Side-chain substitutions in a nanobody directed at a UPF0547 domain-containing protein

The target is a UPF0547 domain-containing protein from an Actinomycetota bacterium.

Target sequence: MSSELERAEAELVAGKNGKALRLAWNVVLDALRRKDVEVLRRAADLSTQIAEASSGKDREGAEQLARYAIASIDDIENGTTQPSFWQKVLGKSAIPTKKCPDCAETIKREAQVCRFCGYRYTPSE

Starting nanobody, numbered sequentially along the chain: EVQLVESGGGLVQAGGSLRLSCVASGITLGDRPMAWYRQPPGNERDWVATIVDERIDYADSVKGRFTVSRDNAKNTLYLQMNSLEPEDTATYYCWDMMDQIWGQGTLVTVSS

The two are predicted to dock like this:
């Protein structure tokens, strides 16, 4: 348990922010099963550090984990977590998007077919 | 190498039901933190539901109508949608919270 938290910290120091975040999730999952508030607090602090060192999806994911860990502490101690709370914690995460060349609707950047007009991308597009 | 592929979307009448699937490859779902999001046409993505280990949480707008489950033998996350309303029209995405991976999305259109 503490060794996985230490491992996550080491990955952060090494600049491997995505791996640090994955390990931090493992710490949180185990701590949730044990209702271990002290480990959850340490994981929240680590997740905040990962976010501060990250950008893009890693930053967004680390911010989400930090808020989730803090919310879980509150839920364990007070039993007051509400569904609208999770809306704030899990917030919006933008899927990368693009404009369809045929209809100009906004679609997912990885989309092979426009869901609005049926335009099909070739691999080079 | 991790992929999430949603399916099961389509056109359905108000009051109807659909079951969405999110099949994972390159990872084992197990107790992995996963979520469902949806993006209504022309709008931002909205959170729908989260499953973290055994805990399942729902947005107020879908609570009581939608159910999340997973079948680890099939490495698949499900979203059962009942009592569908036109406001549920959206592209639905599964989200791997651990590795920050989005699926490709499946369109659900609910007609009145």
């Amino acid at each position: 348990m503490s060794s996985e938290l230490e491992r996550a910290e080491a990955e952060l120091v090494a600049g491997k922010n995505g791996k640090a975040l994955r390990l931090a999730w493992n710490v949180v999952l185990d701590a949730l099963r044990r209702k271990d508030v002290e480990v959850l607090r340490r994981a929240a602090d680590l997740s905040t550090q990962i976010a501060e060192a990250s950008s893009g999806k890693d930053r967004e994911g680390a911010e989400q984990l930090a808020r989730y860990a803090i919310a879980s502490i509150d839920d364990i101690e007070n039993g007051t977590t509400q569904p609208s709370f999770w809306q704030k914690v899990l917030g919006k995460s933008a899927i990368p998007t693009k404009k369809c060349p045929d209809c100009a609707e906004t679609i997912k950047r990885e989309a092979q077919v426009c869901r609005f007009c049926g335009y099909r991308y070739t691999p080079s597009e | 190498e991790v992929q999430l592929v949603e399916s099961g979307g389509g056109l359905v009448q108000a009051g109807g039901s659909l079951r969405l699937s999110c099949v994972a490859s390159g990872i084992t779902l197990g107790d992995r933190p996963m979520a469902w999001y949806r993006q209504p046409p022309g709008n931002e993505r909205d959170w729908v539901a989260t499953i973290v280990d055994e805990r399942i949480d729902y947005a107020d707008s879908v609570k009581g109508r939608f159910t999340v489950s997973r079948d680890n033998a099939k490495n698949t996350l499900y979203l059962q949608m009942n009592s569908l309303e036109p406001e549920d029209t959206a592209t639905y995405y599964c989200w791997d919270m651990m590795d920050q991976i989005w699926g490709q999305g499946t369109l659900v259109t609910v007609s009145s």

All structures and outcomes described here are computed predictions, and none has been checked by experiment.

The first round makes the substitution D57->N in the binder's CDR2, and the modelled interface improves. Aspartate and asparagine both lie against the target's W86 and hydrogen-bond to it, but the binder's nearby R55 now moves from W86 to the target's L32. A neutral amide may suit the aromatic neighbour better than a charge does, or it may free R55 to settle elsewhere. This variant becomes the template.

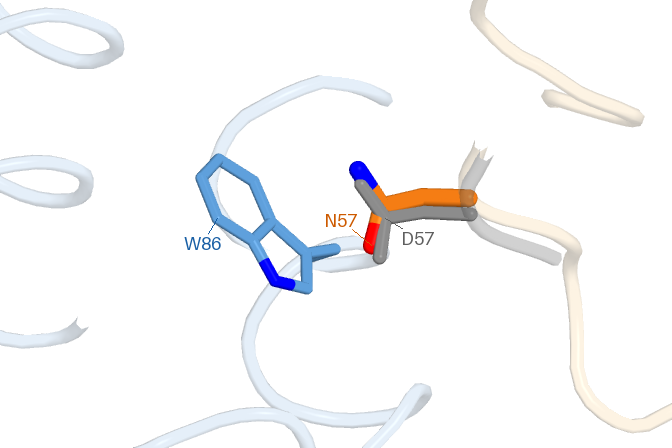
D57->N beside the target's W86, with the old side chain gray, the new one orange and target residues blue. Dashes in these pictures mark polar contacts in a single prediction; the text counts only contacts that most of the models share.

D99->L, in CDR3, gives a far poorer predicted binder. The aspartate forms a salt bridge with the target's R22, whereas the leucine variant cannot be placed reliably on the target. Leucine has a similar branched shape but no charge, so the lost pairing is a likely cause.

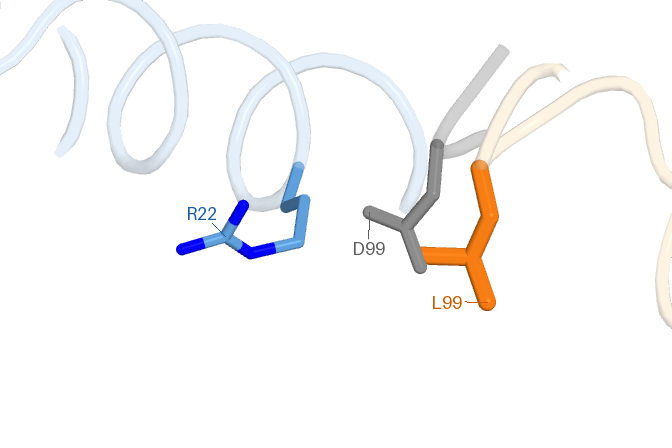
D99->L with the target's R22.

With R55->F in CDR2, the modelled interface is essentially unchanged in quality. Arginine touches the target's L32 and forms a salt bridge with its D75, and phenylalanine keeps only the L32 contact. A large nonpolar surface apparently makes up for the charge pair. With no clear gain, the template keeps arginine.

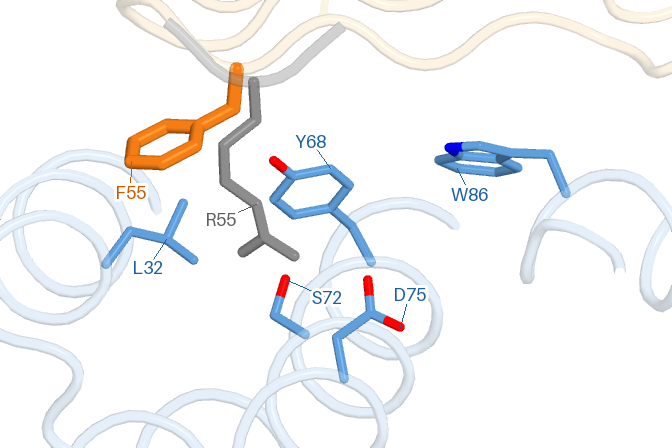
R55->F among the target's L32, Y68, S72, D75 and W86.

The modelled interface deteriorates sharply with P33->I in CDR1. Proline rests against the target's W25 and L29, and with isoleucine no dependable binding arrangement emerges. Both residues are nonpolar, which suggests that the compact ring, or its restraint on the backbone, is what counts.

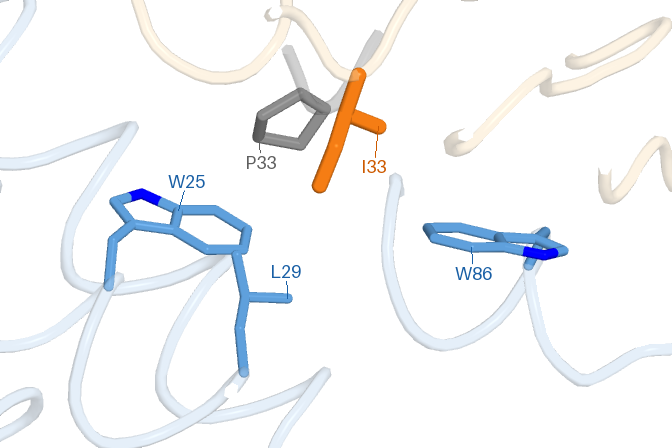
P33->I near the target's W25, L29 and W86.

The next round, T50->Y in CDR2, yields a poorer predicted binder. Threonine touches the target's L90. Tyrosine keeps that contact, reaches the target's Y68 and hydrogen-bonds to its Q64. These additions do not explain the decline, though fitting so large a ring may carry a cost of its own.

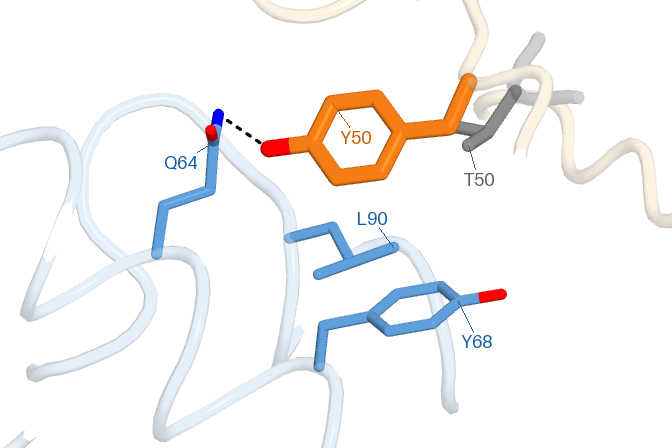
T50->Y with the target's Q64, Y68 and L90.

D99->Y makes the modelled interface deteriorate severely. The salt bridge to the target's R22 disappears, and the nanobody takes up a different pose, with the tyrosine against the target's K57 and D58 and hydrogen-bonded to the latter. New contacts in another orientation seem a poor exchange for the original charge pair.

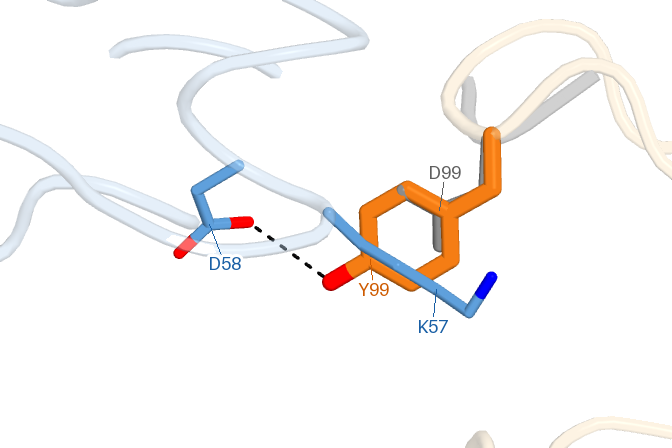
D99->Y with the target's K57 and D58, the old binder laid onto the new pose.

A much poorer predicted binder results from V52->P in CDR2. Valine lies against the target's Y68, while the proline variant finds no convincing position on the target. Proline removes a backbone NH and restricts the chain's angles, so it may distort the start of this loop.

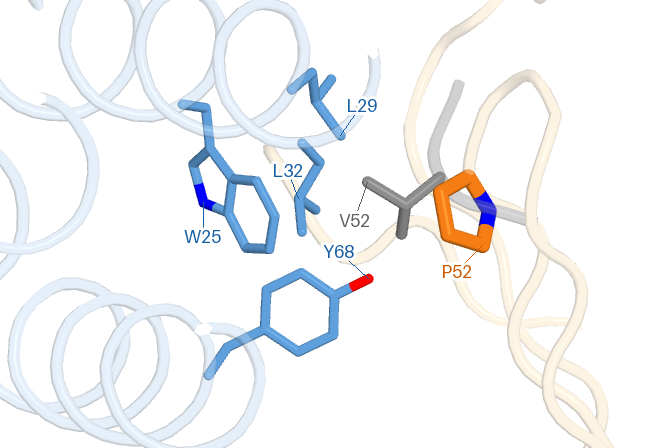
V52->P near the target's W25, L29, L32 and Y68.

When CDR3 receives M97->F, the modelled interface deteriorates greatly. Methionine contacts the target's W25 and Q64, and its backbone hydrogen-bonds to W25. Phenylalanine touches both residues, but the pose shifts and that bond is lost. The binder's W95 also loses its hydrogen bond to the target's Q64, and the binder's Q100 leaves the target's G61. A rigid ring probably cannot fit where the flexible chain does without displacing the loop.

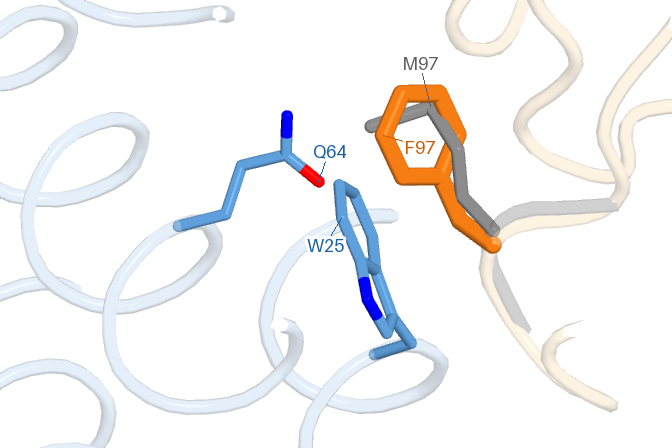
M97->F with the target's W25 and Q64, the old binder laid onto the new pose.

V52->G is also a far poorer predicted binder than the template. No trustworthy pose replaces the one in which valine meets the target's Y68. Glycine offers no side chain to the aromatic ring and loosens the backbone, so both nonpolar filling and loop shape could be at stake.

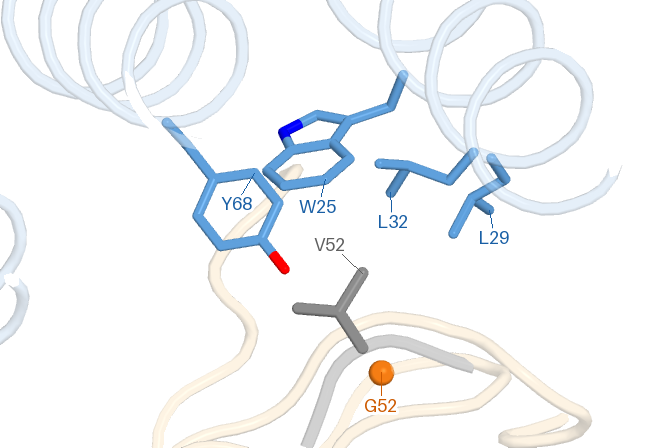
V52->G near the target's W25, L29, L32 and Y68, the variant laid onto the earlier design's pose.

In the round with M97->V, the modelled interface deteriorates drastically. The placement of the nanobody becomes uncertain, leaving nothing to compare with methionine's contacts at the target's W25 and Q64. Valine is short and branches next to the backbone. Together with the phenylalanine result, this suggests a site that needs a long, pliable side chain.

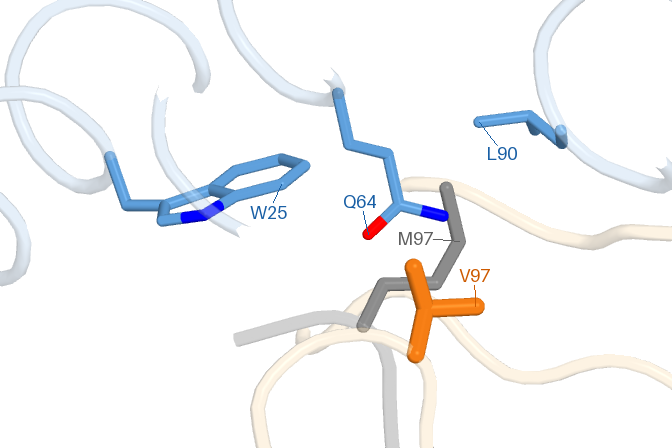
M97->V near the target's W25, Q64 and L90.

P33->L produces a much poorer predicted binder. As with isoleucine, the model cannot settle on a complex once the proline beside the target's W25 and L29 is gone. Moving the branch point along the side chain does not help, which supports a need for proline's small size or rigidity.

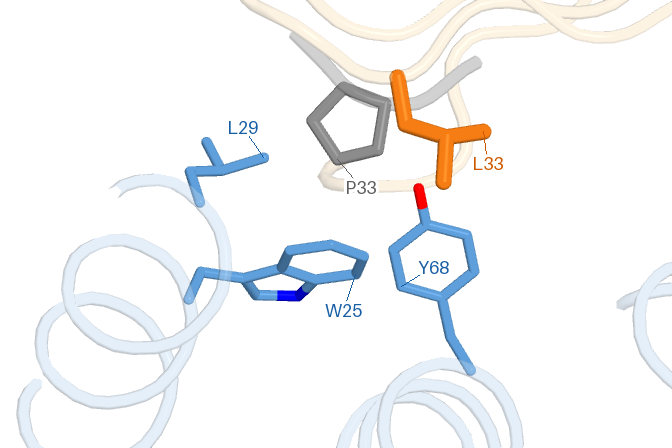
P33->L near the target's W25, L29 and Y68.

T50->P leaves the modelled interface about as good as before. Proline retains threonine's contact with the target's L90 and adds one with its W86. The pose shifts, so that the binder's D46 and W47 hydrogen-bond to the target's backbone at S93 and G91, respectively. In exchange, the binder's Y37 loses its bond to the L90 backbone, and its W95 and M97 lose their hold on the target's Q64. Gains and losses appear to cancel, and threonine stays.

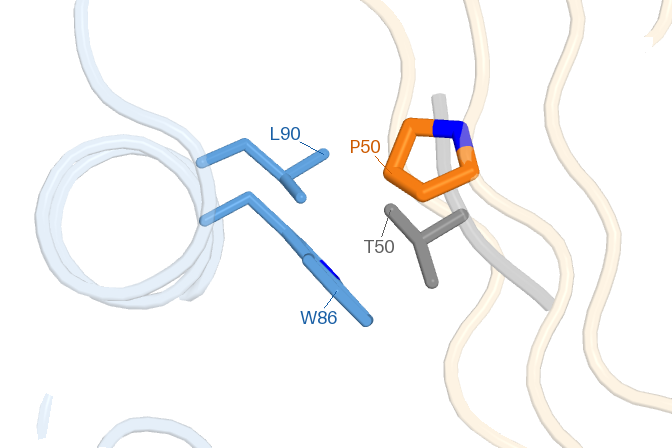
T50->P with the target's W86 and L90.

With D99->G, the modelled interface deteriorates, though less than with leucine or tyrosine. Glycine cannot pair with the target's R22 and only grazes its K57. The comparison suggests that losing the acid is costly, and that an uncharged side chain of some bulk adds a further penalty.

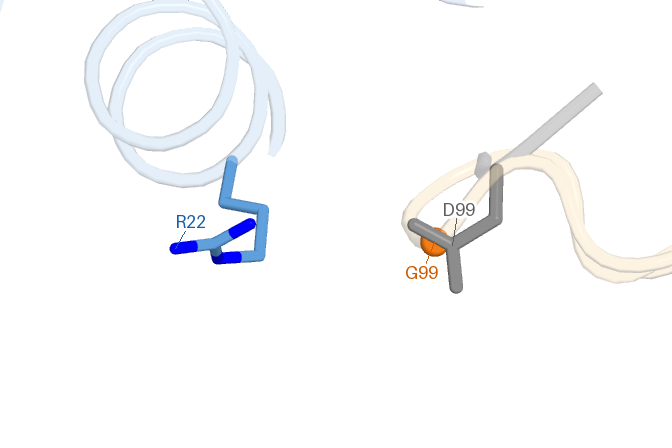
D99->G with the target's R22.

D99->E gives a better predicted binder. Glutamate preserves the salt bridge with the target's R22 and also lies against that residue. The pose shifts, and the binder's framework residue D60 gains a hydrogen bond to the backbone of the target's S84. The extra methylene plausibly maintains the charge pair while letting the nanobody seat itself more favorably. The template now carries D57->N/D99->E.

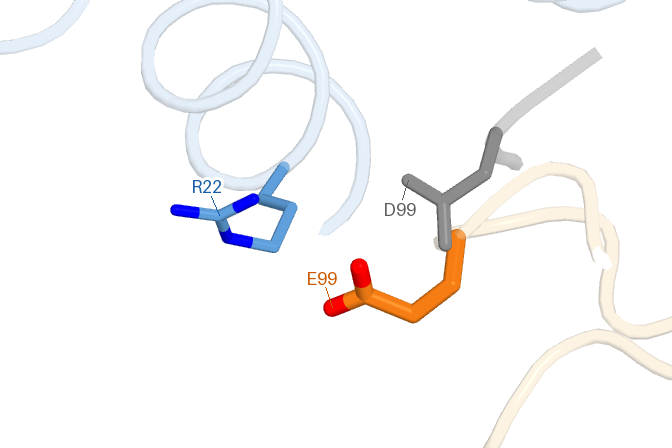
D99->E with the target's R22.

On this template, R55->S makes the modelled interface deteriorate steeply. Serine gives up both the contact with the target's L32 and the salt bridge with its D75, and merely brushes its Y68. The pose moves, and the binder's D60 loses its bond to the target's S84. Since phenylalanine is tolerated on the earlier template, bulk and reach seem more important here than charge.

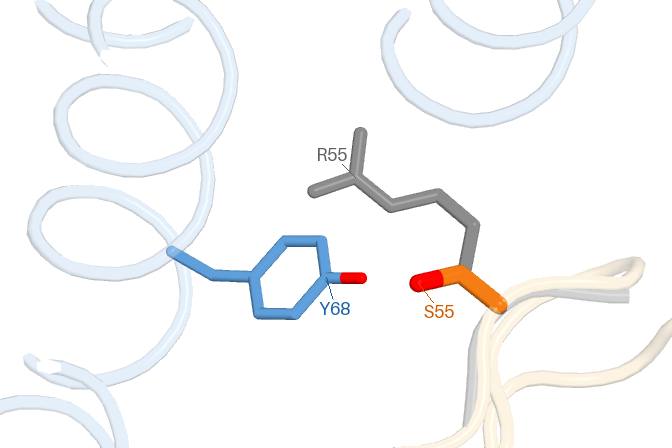
R55->S with the target's Y68, the old binder laid onto the new pose.

A poorer predicted binder follows from V52->I. In the current template valine touches the target's W25 and Y68, and so does isoleucine. Elsewhere, the binder's R45 and W102 gain contact with the target's I95, R45 also bonding to its backbone, but the hydrogen bonds from the binder's N57 and W95 to the target's W86 and Q64 are lost. The added carbon may overfill a snug site and disturb its surroundings.

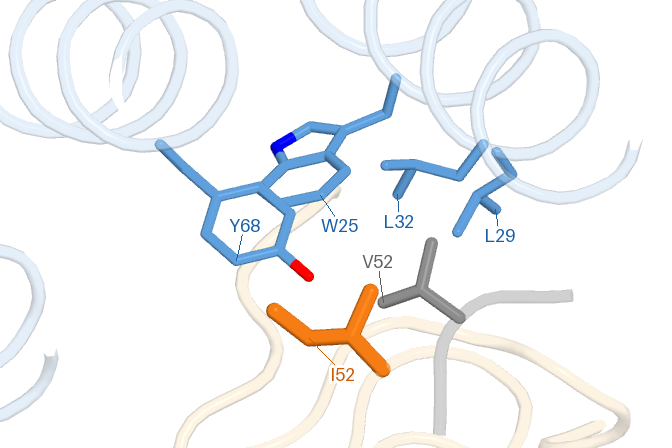
V52->I among the target's W25, L29, L32 and Y68.

The reversal N57->D causes the modelled interface to deteriorate. Aspartate still touches the target's W86 but no longer hydrogen-bonds to it. The binder's R55 returns from the target's L32 to W86, and the bond between the binder's D60 and the target's S84 disappears. Asparagine is thus preferred with either acid at position 99, and in both cases it accompanies R55 resting against L32, so the two CDR2 positions may be coupled.

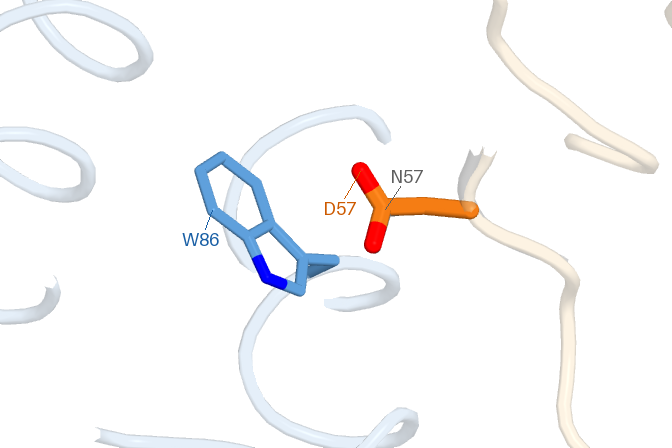
N57->D with the target's W86, the old binder laid onto the new pose.

M98->L, in CDR3, is a far poorer predicted binder. Methionine lies against the target's R22 and W25, whereas the leucine variant has no well-defined position on the target. The two side chains are similar in size and hydrophobicity, so the likely difference is methionine's unbranched, adaptable shape.

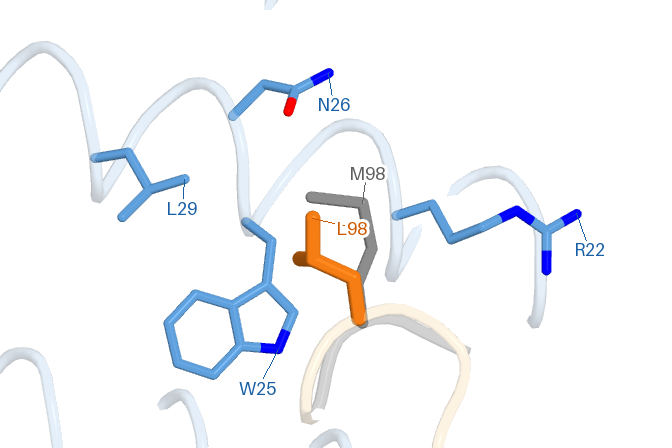
M98->L near the target's R22, W25, N26 and L29.

The best design overall carries D57->N/D99->E. It is a much better predicted binder than the starting nanobody, although confidence in its modelled interface is only moderate.

Final sequence: EVQLVESGGGLVQAGGSLRLSCVASGITLGDRPMAWYRQPPGNERDWVATIVDERINYADSVKGRFTVSRDNAKNTLYLQMNSLEPEDTATYYCWDMMEQIWGQGTLVTVSS

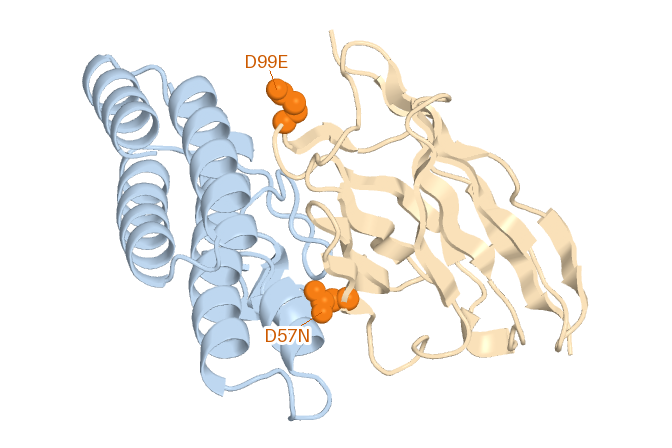
The final complex, with the target pale blue, the binder pale orange and the side chains that differ from the start as orange spheres.

The predictions favor a binder that fits closely around the target's W25, with proline at binder position 33, valine at 52 and flexible methionines at 97 and 98. They also favor an acid at 99 facing the target's R22, preferably glutamate, and a neutral amide at 57 beside its W86. Position 55 appears to need a large side chain that reaches the target's L32, with the salt bridge to D75 replaceable, while position 50 suits a small residue against the target's L90. Further support comes from binder positions that are not varied here: D31 and D53 pair with the target's R33, W47 covers its W86, Q87 and L90, and Y37 and W95 hydrogen-bond to its Q64.

The models disfavor removing the charge at binder position 99, shrinking 55 to serine, placing a large ring at 50 or 97, and exchanging the residues around the target's W25 for others that are merely hydrophobic. On this surface, they favor matching shape and charge over simply adding contacts.